Substitutions in a minibinder against the bacterial toxin RelE

The starting design was an 86-residue minibinder that rested two of its helices against a largely helical face of the bacterial addiction module toxin RelE. All structures and outcomes described here were computed, and none was tested experimentally.

Target sequence: MSRIVTFYKTIDGRCPIQYFLDSLPSKVTQKVTWILSLLEDLDVVPSSYFKKLVGTEEIWECRIQFGSNAYRIFCFFVDNSVIVLTHGFIKKSQKIPKYEIEKAEAYRRDFLERRKRHE

Starting design: GKKPPIKKSTIVAKYLAVRRARKRRDNPAEVAAAIQEFLGELNASAVDPKLIRELVSIKGKVEAGDDLDALLKELEGLHVALVDAA

Structure prediction before any mutation:
């Protein structure tokens, strides 16, 4: 059973992950795309690329290393087969800033609440 | 009129959609349909016509029943070129 990667959109139609992807150097975008294809293709994705974020309810991180820069894309599962990408950022320190985690959790809540209203 | 530049995020999304169509059922018609949507985005944008013609050629080969795995490898190379140019 293959997984599907989708992009979270705010209620007003903005797509934070699209803004992030468009901001990247082309070679980084290409590596991100390859890693996203692994999320769709592999039953088990190596933890160097994809890992549950410790201390969160249901947030996962897609991990992209390119040269000296570490990039992160936060995401969550729906029905074990859909991965919803919330947003991305450059990891500038050893610790992920709390506001990035809070942002992903807020996007997840918004997505799930709107999904319930349309079911 | 002057068409807007293609966004890298659009190329990523459409490329993944073609891969997904292939993986779901190995159905050339679904793959060709996904490529047609990708072409729609390119045709609406300022994209090198040479790259558009390459995608048109890949679609034609899909419709002709050529090896889908080989064609997805061609598409991977084309997606790299599209992102580089975007």
């Amino acid at each position: 059973m293959s997984r599907i990667v989708t992009f979270y959109k705010t209620i007003d139609g903005r797509c934070p992950i699209q803004y992030f992807l468009d901001s990247l150097p082309s070679k980084v975008t290409q590596k991100v795309t390859w890693i996203l294809s692994l999320l769709e293709d592999l039953d088990v994705v190596p933890s160097s690329y994809f890992k549950k974020l410790v201390g969160t309810e249901e947030i996962w991180e897609c991990r992209i290393q390119f040269g000296s820069n570490a990039y992160r894309i936060f995401c969550f599962f729906v029905d074990n087969s859909v991965i919803v990408l919330t947003h991305g950022f450059i990891k500038k320190s050893q610790k992920i800033p709390k506001y990035e985690i809070e942002k992903a959790e807020a996007y997840r809540r918004d997505f799930l609440e709107r999904r319930k209203r349309h079911e | 009129g002057k068409k807007p530049p293609i966004k890298k995020s659009t190329i990523v999304a459409k490329y993944l959609a073609v891969r997904r169509a292939r993986k779901r059922r190995d159905n050339p018609a679904e793959v060709a349909a996904a490529i047609q949507e990708f072409l729609g985005e390119l045709n609406a944008s300022a994209v090198d016509p040479k790259l558009i013609r390459e995608l048109v050629s890949i679609k034609g080969k899909v419709e002709a029943g050529d090896d889908l795995d080989a064609l997805l490898k061609e598409l991977e190379g084309l997606h790299v070129a599209l992102v580089d140019a975007a």

Binder helix 1 supplied most of the interface. At one end, K8 and S9 hydrogen bonded to target D22. In the middle, V12 and Y15 met target T33, A13 met target F7, and L16 lay against target L36 and S37. At the other end, R19, R20 and K23 formed salt bridges with the target's acidic pair, E40 and D41. On binder helix 4, H79, V80, V83 and D84 ran along the target from S26 to T33. Each design below was made from, and compared with, the best one so far, called the working design.

1. K7I/S9A was predicted to be neutral and was not kept. Binder A9 gave up the serine's side-chain hydrogen bond to target D22 but retained the backbone one, while I7 added contact with target Q18. The salt bridge from binder D84 to target K27 also disappeared, suggesting that neither it nor the serine hydroxyl was essential.

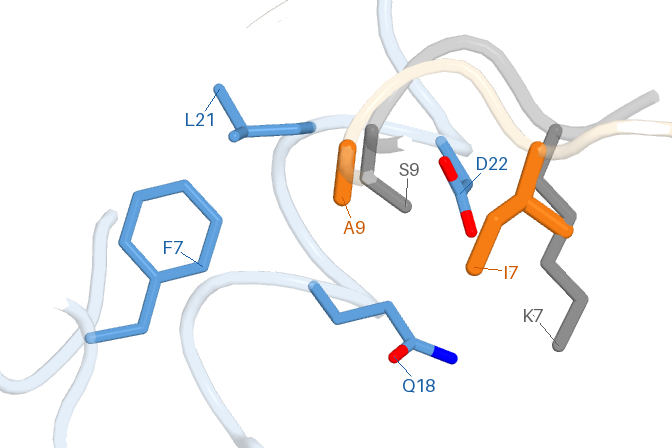
K7I and S9A near target F7, Q18, L21 and D22, with old side chains in gray, new ones in orange and target residues in blue. The close-ups each come from a single predicted structure, whose polar contacts are dashed; a bond that most other predictions lack is treated as absent in the text.

2. Y15Q/D84E lowered predicted affinity and was discarded. Binder Q15 still met target T33, but E84 lost the salt bridge to target K27 and the hydrogen bond to Q30. Binder V12 also came away from target T33. Either the missing aromatic ring or the longer acid could have been responsible.

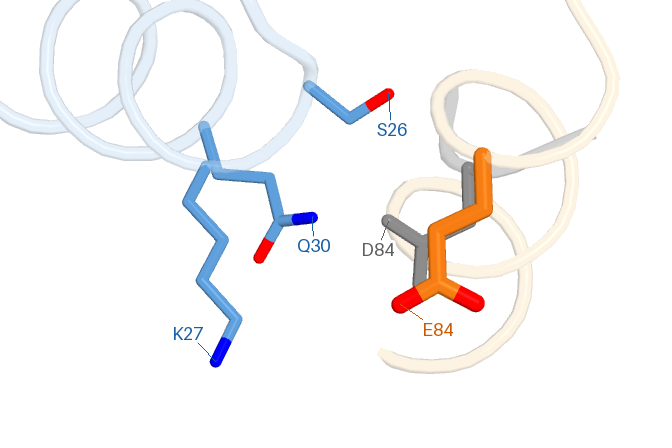
D84E beside target S26, K27 and Q30.

3. With L16N/R19T, computed binding went down, and the working design was unchanged. Binder N16 only grazed the surface around target L36 and S37 where leucine had rested, and T19 lost the arginine's contact with target S37 and salt bridge to D41. Both losses were plausible causes.

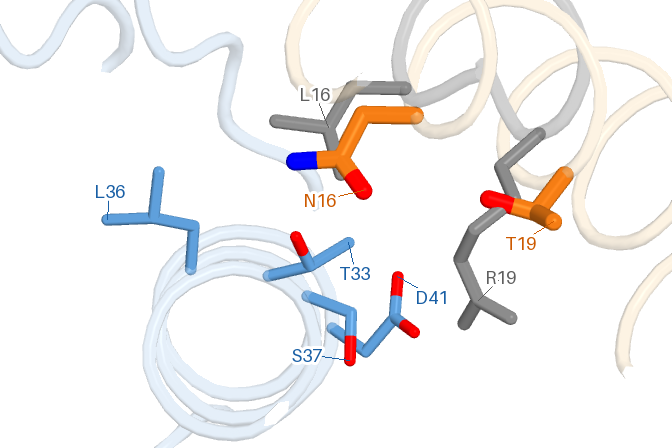
L16N and R19T with target T33, L36, S37 and D41.

4. K8F/V80I was predicted to be strongly deleterious and was dropped. Binder F8 lay against target L21, D22, S26 and T29, but its ring could not replace the lysine's hydrogen bonds to the backbone of target D22 and L24. Binder V83 also lost its backbone hydrogen bond to target S26. Since binder I80 kept the valine's contacts, K8F was the likelier cause.

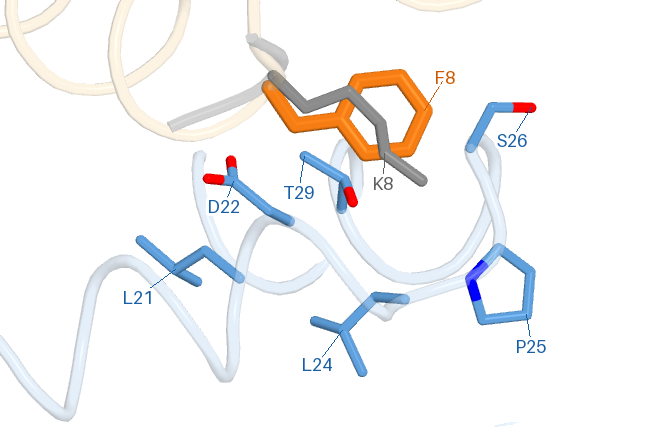
K8F among target L21, D22, L24, S26 and T29.

5. Predicted affinity fell sharply with L16S/D84E, which was set aside. This time binder E84 preserved the bonds to target K27 and Q30. Binder S16, however, made no lasting contact, and nearby V12 and A13 separated from target T33 and F7. This suggested that the leucine's nonpolar bulk helped seat the middle of helix 1.

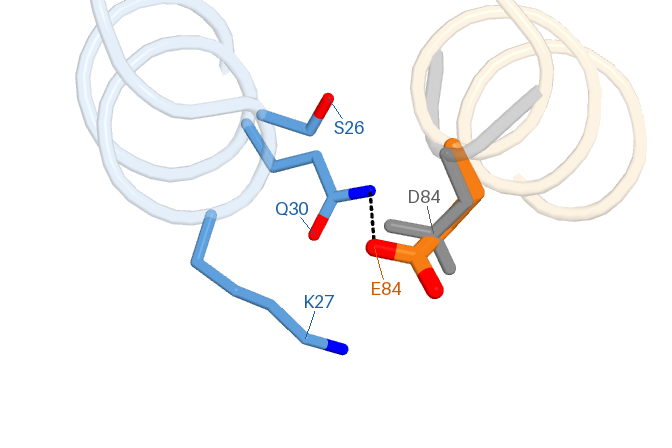
D84E with target S26, K27 and Q30.

6. V12A/R20N left computed binding about level and was not adopted. Binder A12 still reached target T33. Binder N20 stayed against target I4 and exchanged the salt bridge with E40 for a hydrogen bond, losing the bond to the target V5 backbone. New contacts elsewhere, including binder K23 with target E40, may have compensated.

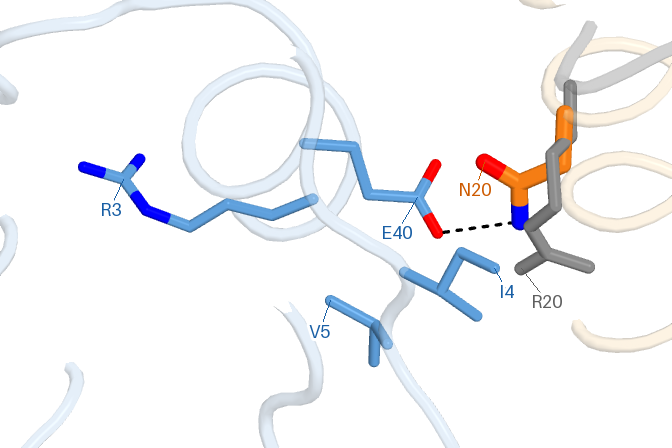
R20N near target R3, I4, V5 and E40.

7. S9T/H79N made little difference to predicted affinity, so the working design stood. Binder T9 gained contact with target F7 but no longer hydrogen bonded to D22, and binder N79 only brushed target T33. Binder D84 lost its bonds to target K27 and Q30, again suggesting that they were dispensable.

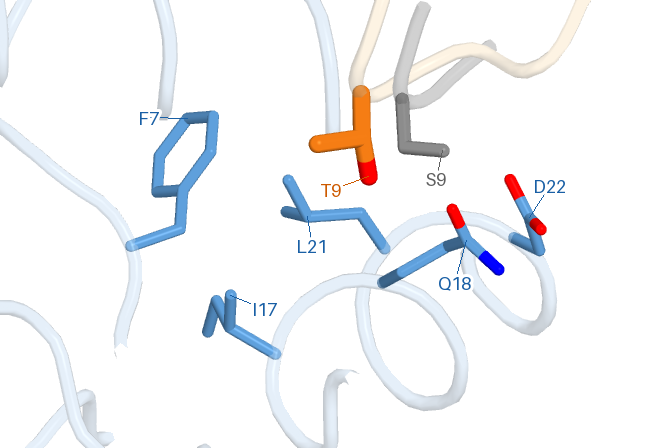
S9T with target F7, Q18, L21 and D22.

8. K8R/K23D was predicted to be neutral and was not carried forward. Binder R8 hydrogen bonded to target T29 and to the backbone of L21 and L24, apparently filling the lysine's role as a donor. Binder D23 replaced a salt bridge with a like charge near target D41. A new hydrogen bond from binder R24 to the backbone of target R3 may have offset that repulsion.

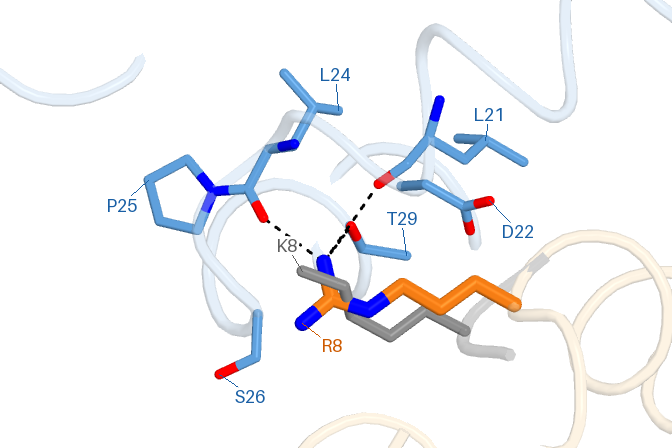
K8R beside target L21, D22, L24, S26 and T29.

9. For K7R/V31I, predicted affinity was essentially unchanged, and neither substitution was kept. In the binder loop, R7 added a salt bridge to target D22 and a hydrogen bond to Q18, while position 31 on binder helix 2 remained outside the interface. The extra bonds brought no evident gain, perhaps because water competes well for polar groups on a loop.

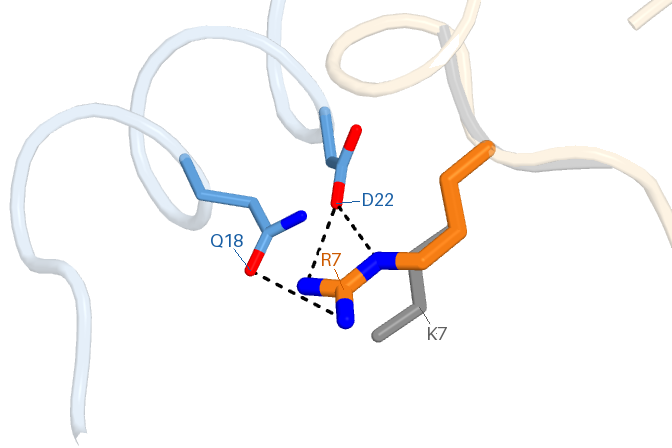
K7R next to target Q18 and D22.

10. S9A/D84S had little effect on computed binding and was not retained. Binder A9 again kept its contacts with target Q18 and L21 and its backbone bond to D22. Binder S84 hydrogen bonded to target Q30 without the salt bridge to K27. Both positions appeared to tolerate a smaller side chain.

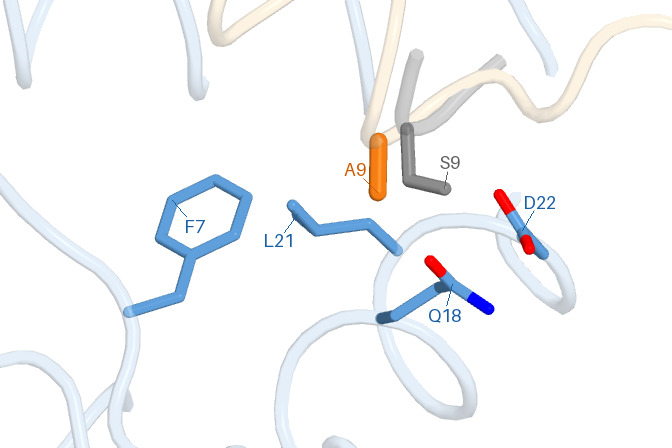
S9A with target F7, Q18, L21 and D22.

11. Predicted affinity decreased with S9K/D84L, and the pair was rejected. The binder's new lysine reached target F7 and C15 but came close to the target's own K9, and binder positions 8 and 9 lost their backbone hydrogen bonds to target D22. Binder L84 made only glancing contact with target S26. Charge repulsion may have displaced the start of helix 1, although D84L could have contributed.

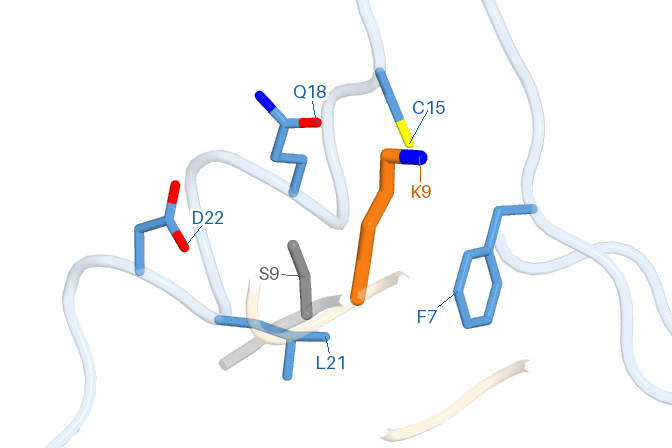
S9K among target F7, C15, Q18, L21 and D22.

12. A13K/R25K was predicted to be beneficial and became the working design. Binder K13 rested on target F7, as alanine had, and binder position 25 made no stable target contact before or after. A lysine's long aliphatic stem might cover an aromatic ring more fully, but the contacts did not explain the gain or assign it to either substitution.

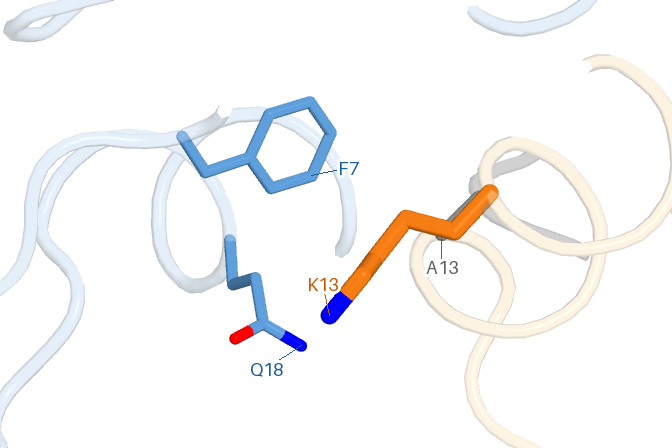
A13K beside target F7 and Q18.

13. V83T/D84G gave about the same predicted affinity as the new working design and was not kept. Binder T83, similar in shape to valine, preserved the contacts with target S26, T29 and Q30. Binder G84 gave up the bonds to target K27 and Q30, further evidence that the aspartate contributed little.

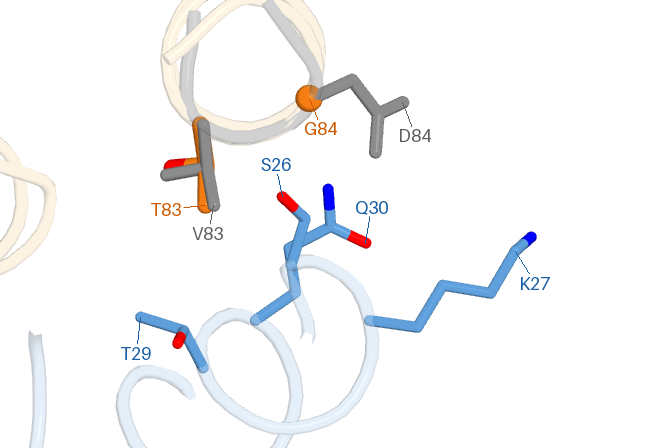
V83T and D84G with target S26, K27, T29 and Q30.

14. Computed binding went down steeply with V12T/L16E, which was discarded. The binder could not be placed on the target with confidence, so its new contacts were unknown. Both substitutions made nonpolar contact residues polar, and a glutamate at binder position 16 would probably have sat unfavorably near target L36 and the acidic E40.

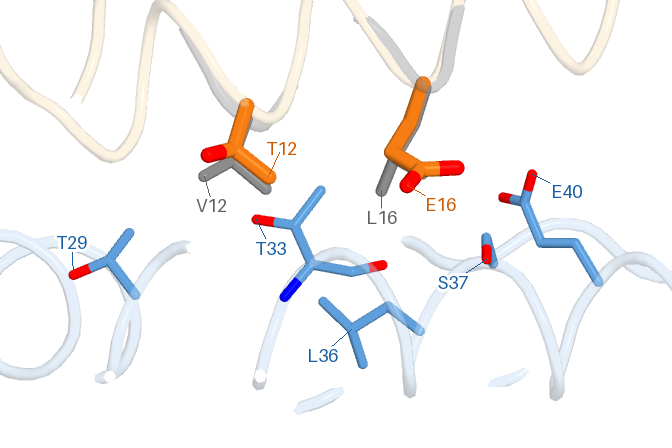
V12T and L16E laid onto the earlier design's pose, with target T29, T33, L36, S37 and E40.

15. K8Y/K13R had much lower predicted affinity and was dropped. Like phenylalanine before it, binder Y8 lay against target L21, D22, S26 and T29 without the lysine's hydrogen bonds to the target backbone, and binder V83 again lost its bond to target S26. Binder R13 stayed on target F7. The repeated pattern pointed to the ring at position 8, without excluding a cost from K13R.

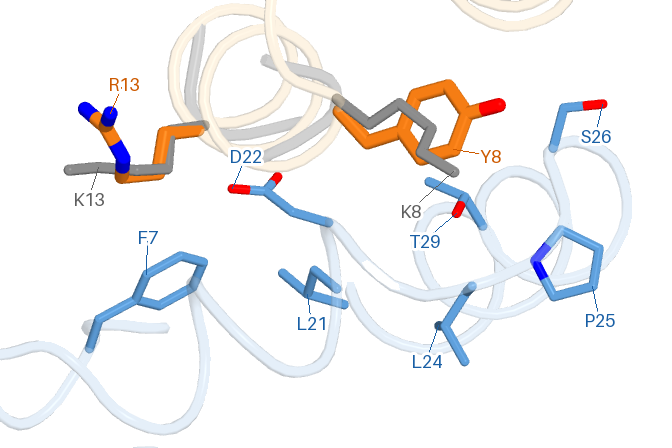
K8Y and K13R with target F7, L21, D22, L24, S26 and T29.

16. K8W/L16V was predicted to be severely deleterious, leaving the working design in place. No reliable binding pose emerged from which to read contacts. The result agreed with earlier losses involving an aromatic residue at binder position 8 or the replacement of L16, but the two effects could not be separated.

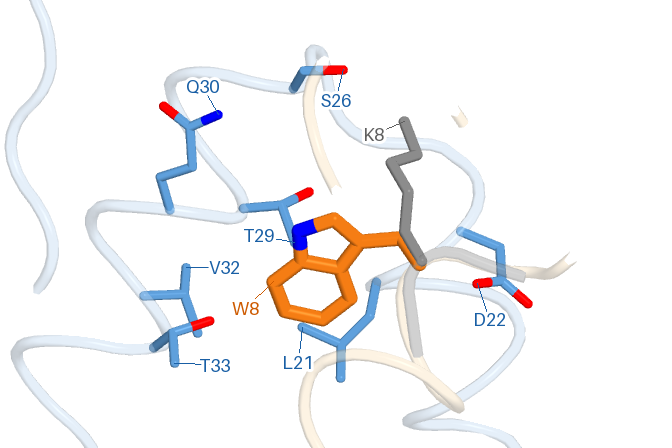
K8W laid onto the earlier design's pose, near target L21, D22, S26, T29 and T33.

17. K13R/V83A decreased predicted affinity and was not adopted. Binder R13 again met target F7, whereas A83 lost the valine's contacts with target T29 and Q30 and scarcely reached S26. The backbone hydrogen bond from binder V80 to target Q30 was also lost. The smaller side chain probably loosened helix 4, though K13R was never tested alone.

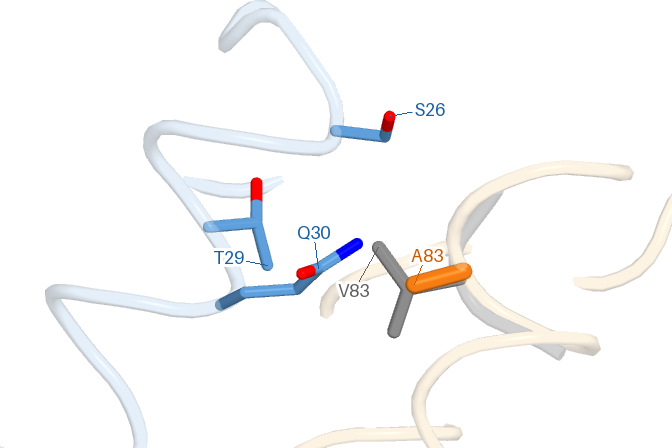
V83A facing target S26, T29 and Q30.

18. With S9F/D84E, computed binding held steady, and the working design was retained. Binder F9 spread over target F7, C15, Q18 and L21 and kept the backbone bond to D22. This wider contact may have balanced the loss of the serine's hydrogen bonds to target Q18 and D22. Binder E84 kept only the salt bridge to target K27.

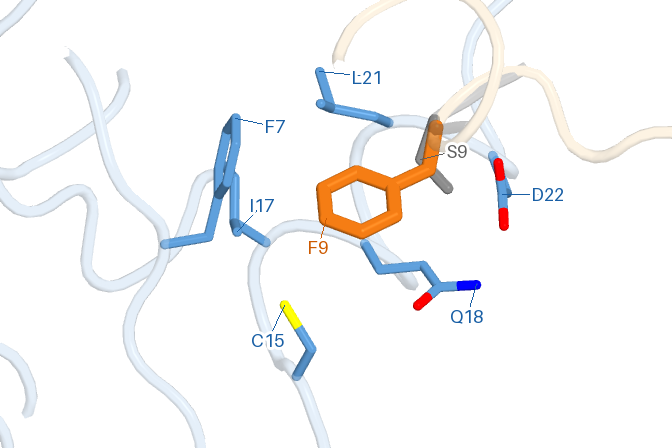
S9F among target F7, C15, Q18, L21 and D22.

19. Predicted affinity increased with H79F/V80L, and both substitutions were carried forward. Binder F79 kept the histidine's contact with target T33 and extended to Q30, while binder L80 preserved the valine's contact and backbone hydrogen bond with target Q30. Larger, more hydrophobic side chains may have fitted this part of the target helix more closely, but neither could be credited alone.

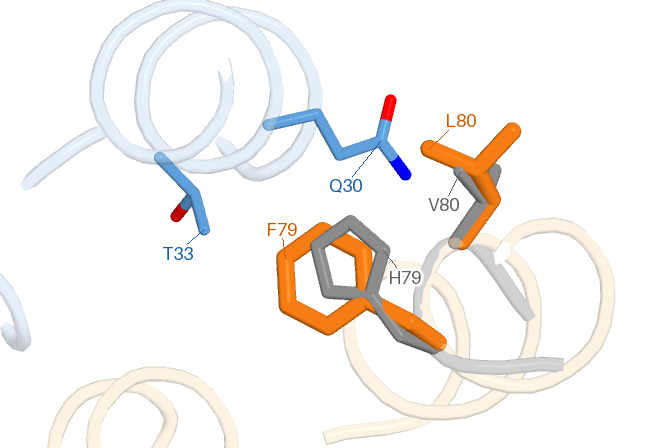
H79F and V80L against target Q30 and T33.

The best design overall was design 19, which differed from the start by A13K/R25K/H79F/V80L. Its predicted affinity was higher than that of the starting design, and its interface was modelled with confidence.

Final design: GKKPPIKKSTIVKKYLAVRRARKRKDNPAEVAAAIQEFLGELNASAVDPKLIRELVSIKGKVEAGDDLDALLKELEGLFLALVDAA

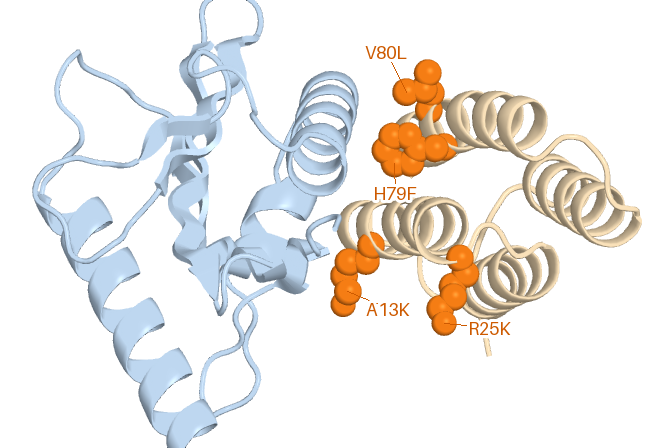
The whole final complex, with the target in pale blue, the binder in pale orange and the side chains that differ from the start as orange spheres.

Because substitutions always came in pairs, the preferences of this target had to be inferred across designs. The predictions pointed most strongly to binder positions 8 and 16. At position 8 they favored a long, positively charged hydrogen bond donor, lysine or arginine, able to reach the target backbone between L21 and L24. Every design with an aromatic residue there lost much of its computed binding. At position 16 they favored leucine against target L36 and S37, since designs carrying asparagine, serine, glutamate or even valine all fared worse.

On binder helix 4, the predictions favored a branched side chain of valine or threonine size at position 83, against target S26, T29 and Q30, and the hydrophobic pair F79 and L80 over target Q30 and T33. On helix 1 they favored K13 over target F7, in combination with K25, even though K13 lay near target K9 in the final model. Binder Y15 and R19 were replaced only in designs with lower predicted affinity, which gave tentative support for keeping them.

Binder positions 7, 9, 20, 23 and 84 were more permissive, and polar bonds there often came or went with little predicted effect, although lysine at 9 combined with leucine at 84 was disfavored. Overall, the predictions favored a binder that kept a donor at position 8, leucine at 16 and close nonpolar contact at 79, 80 and 83, and that avoided a ring at 8, a polar or shorter residue at 16 and, less certainly, alanine at 83.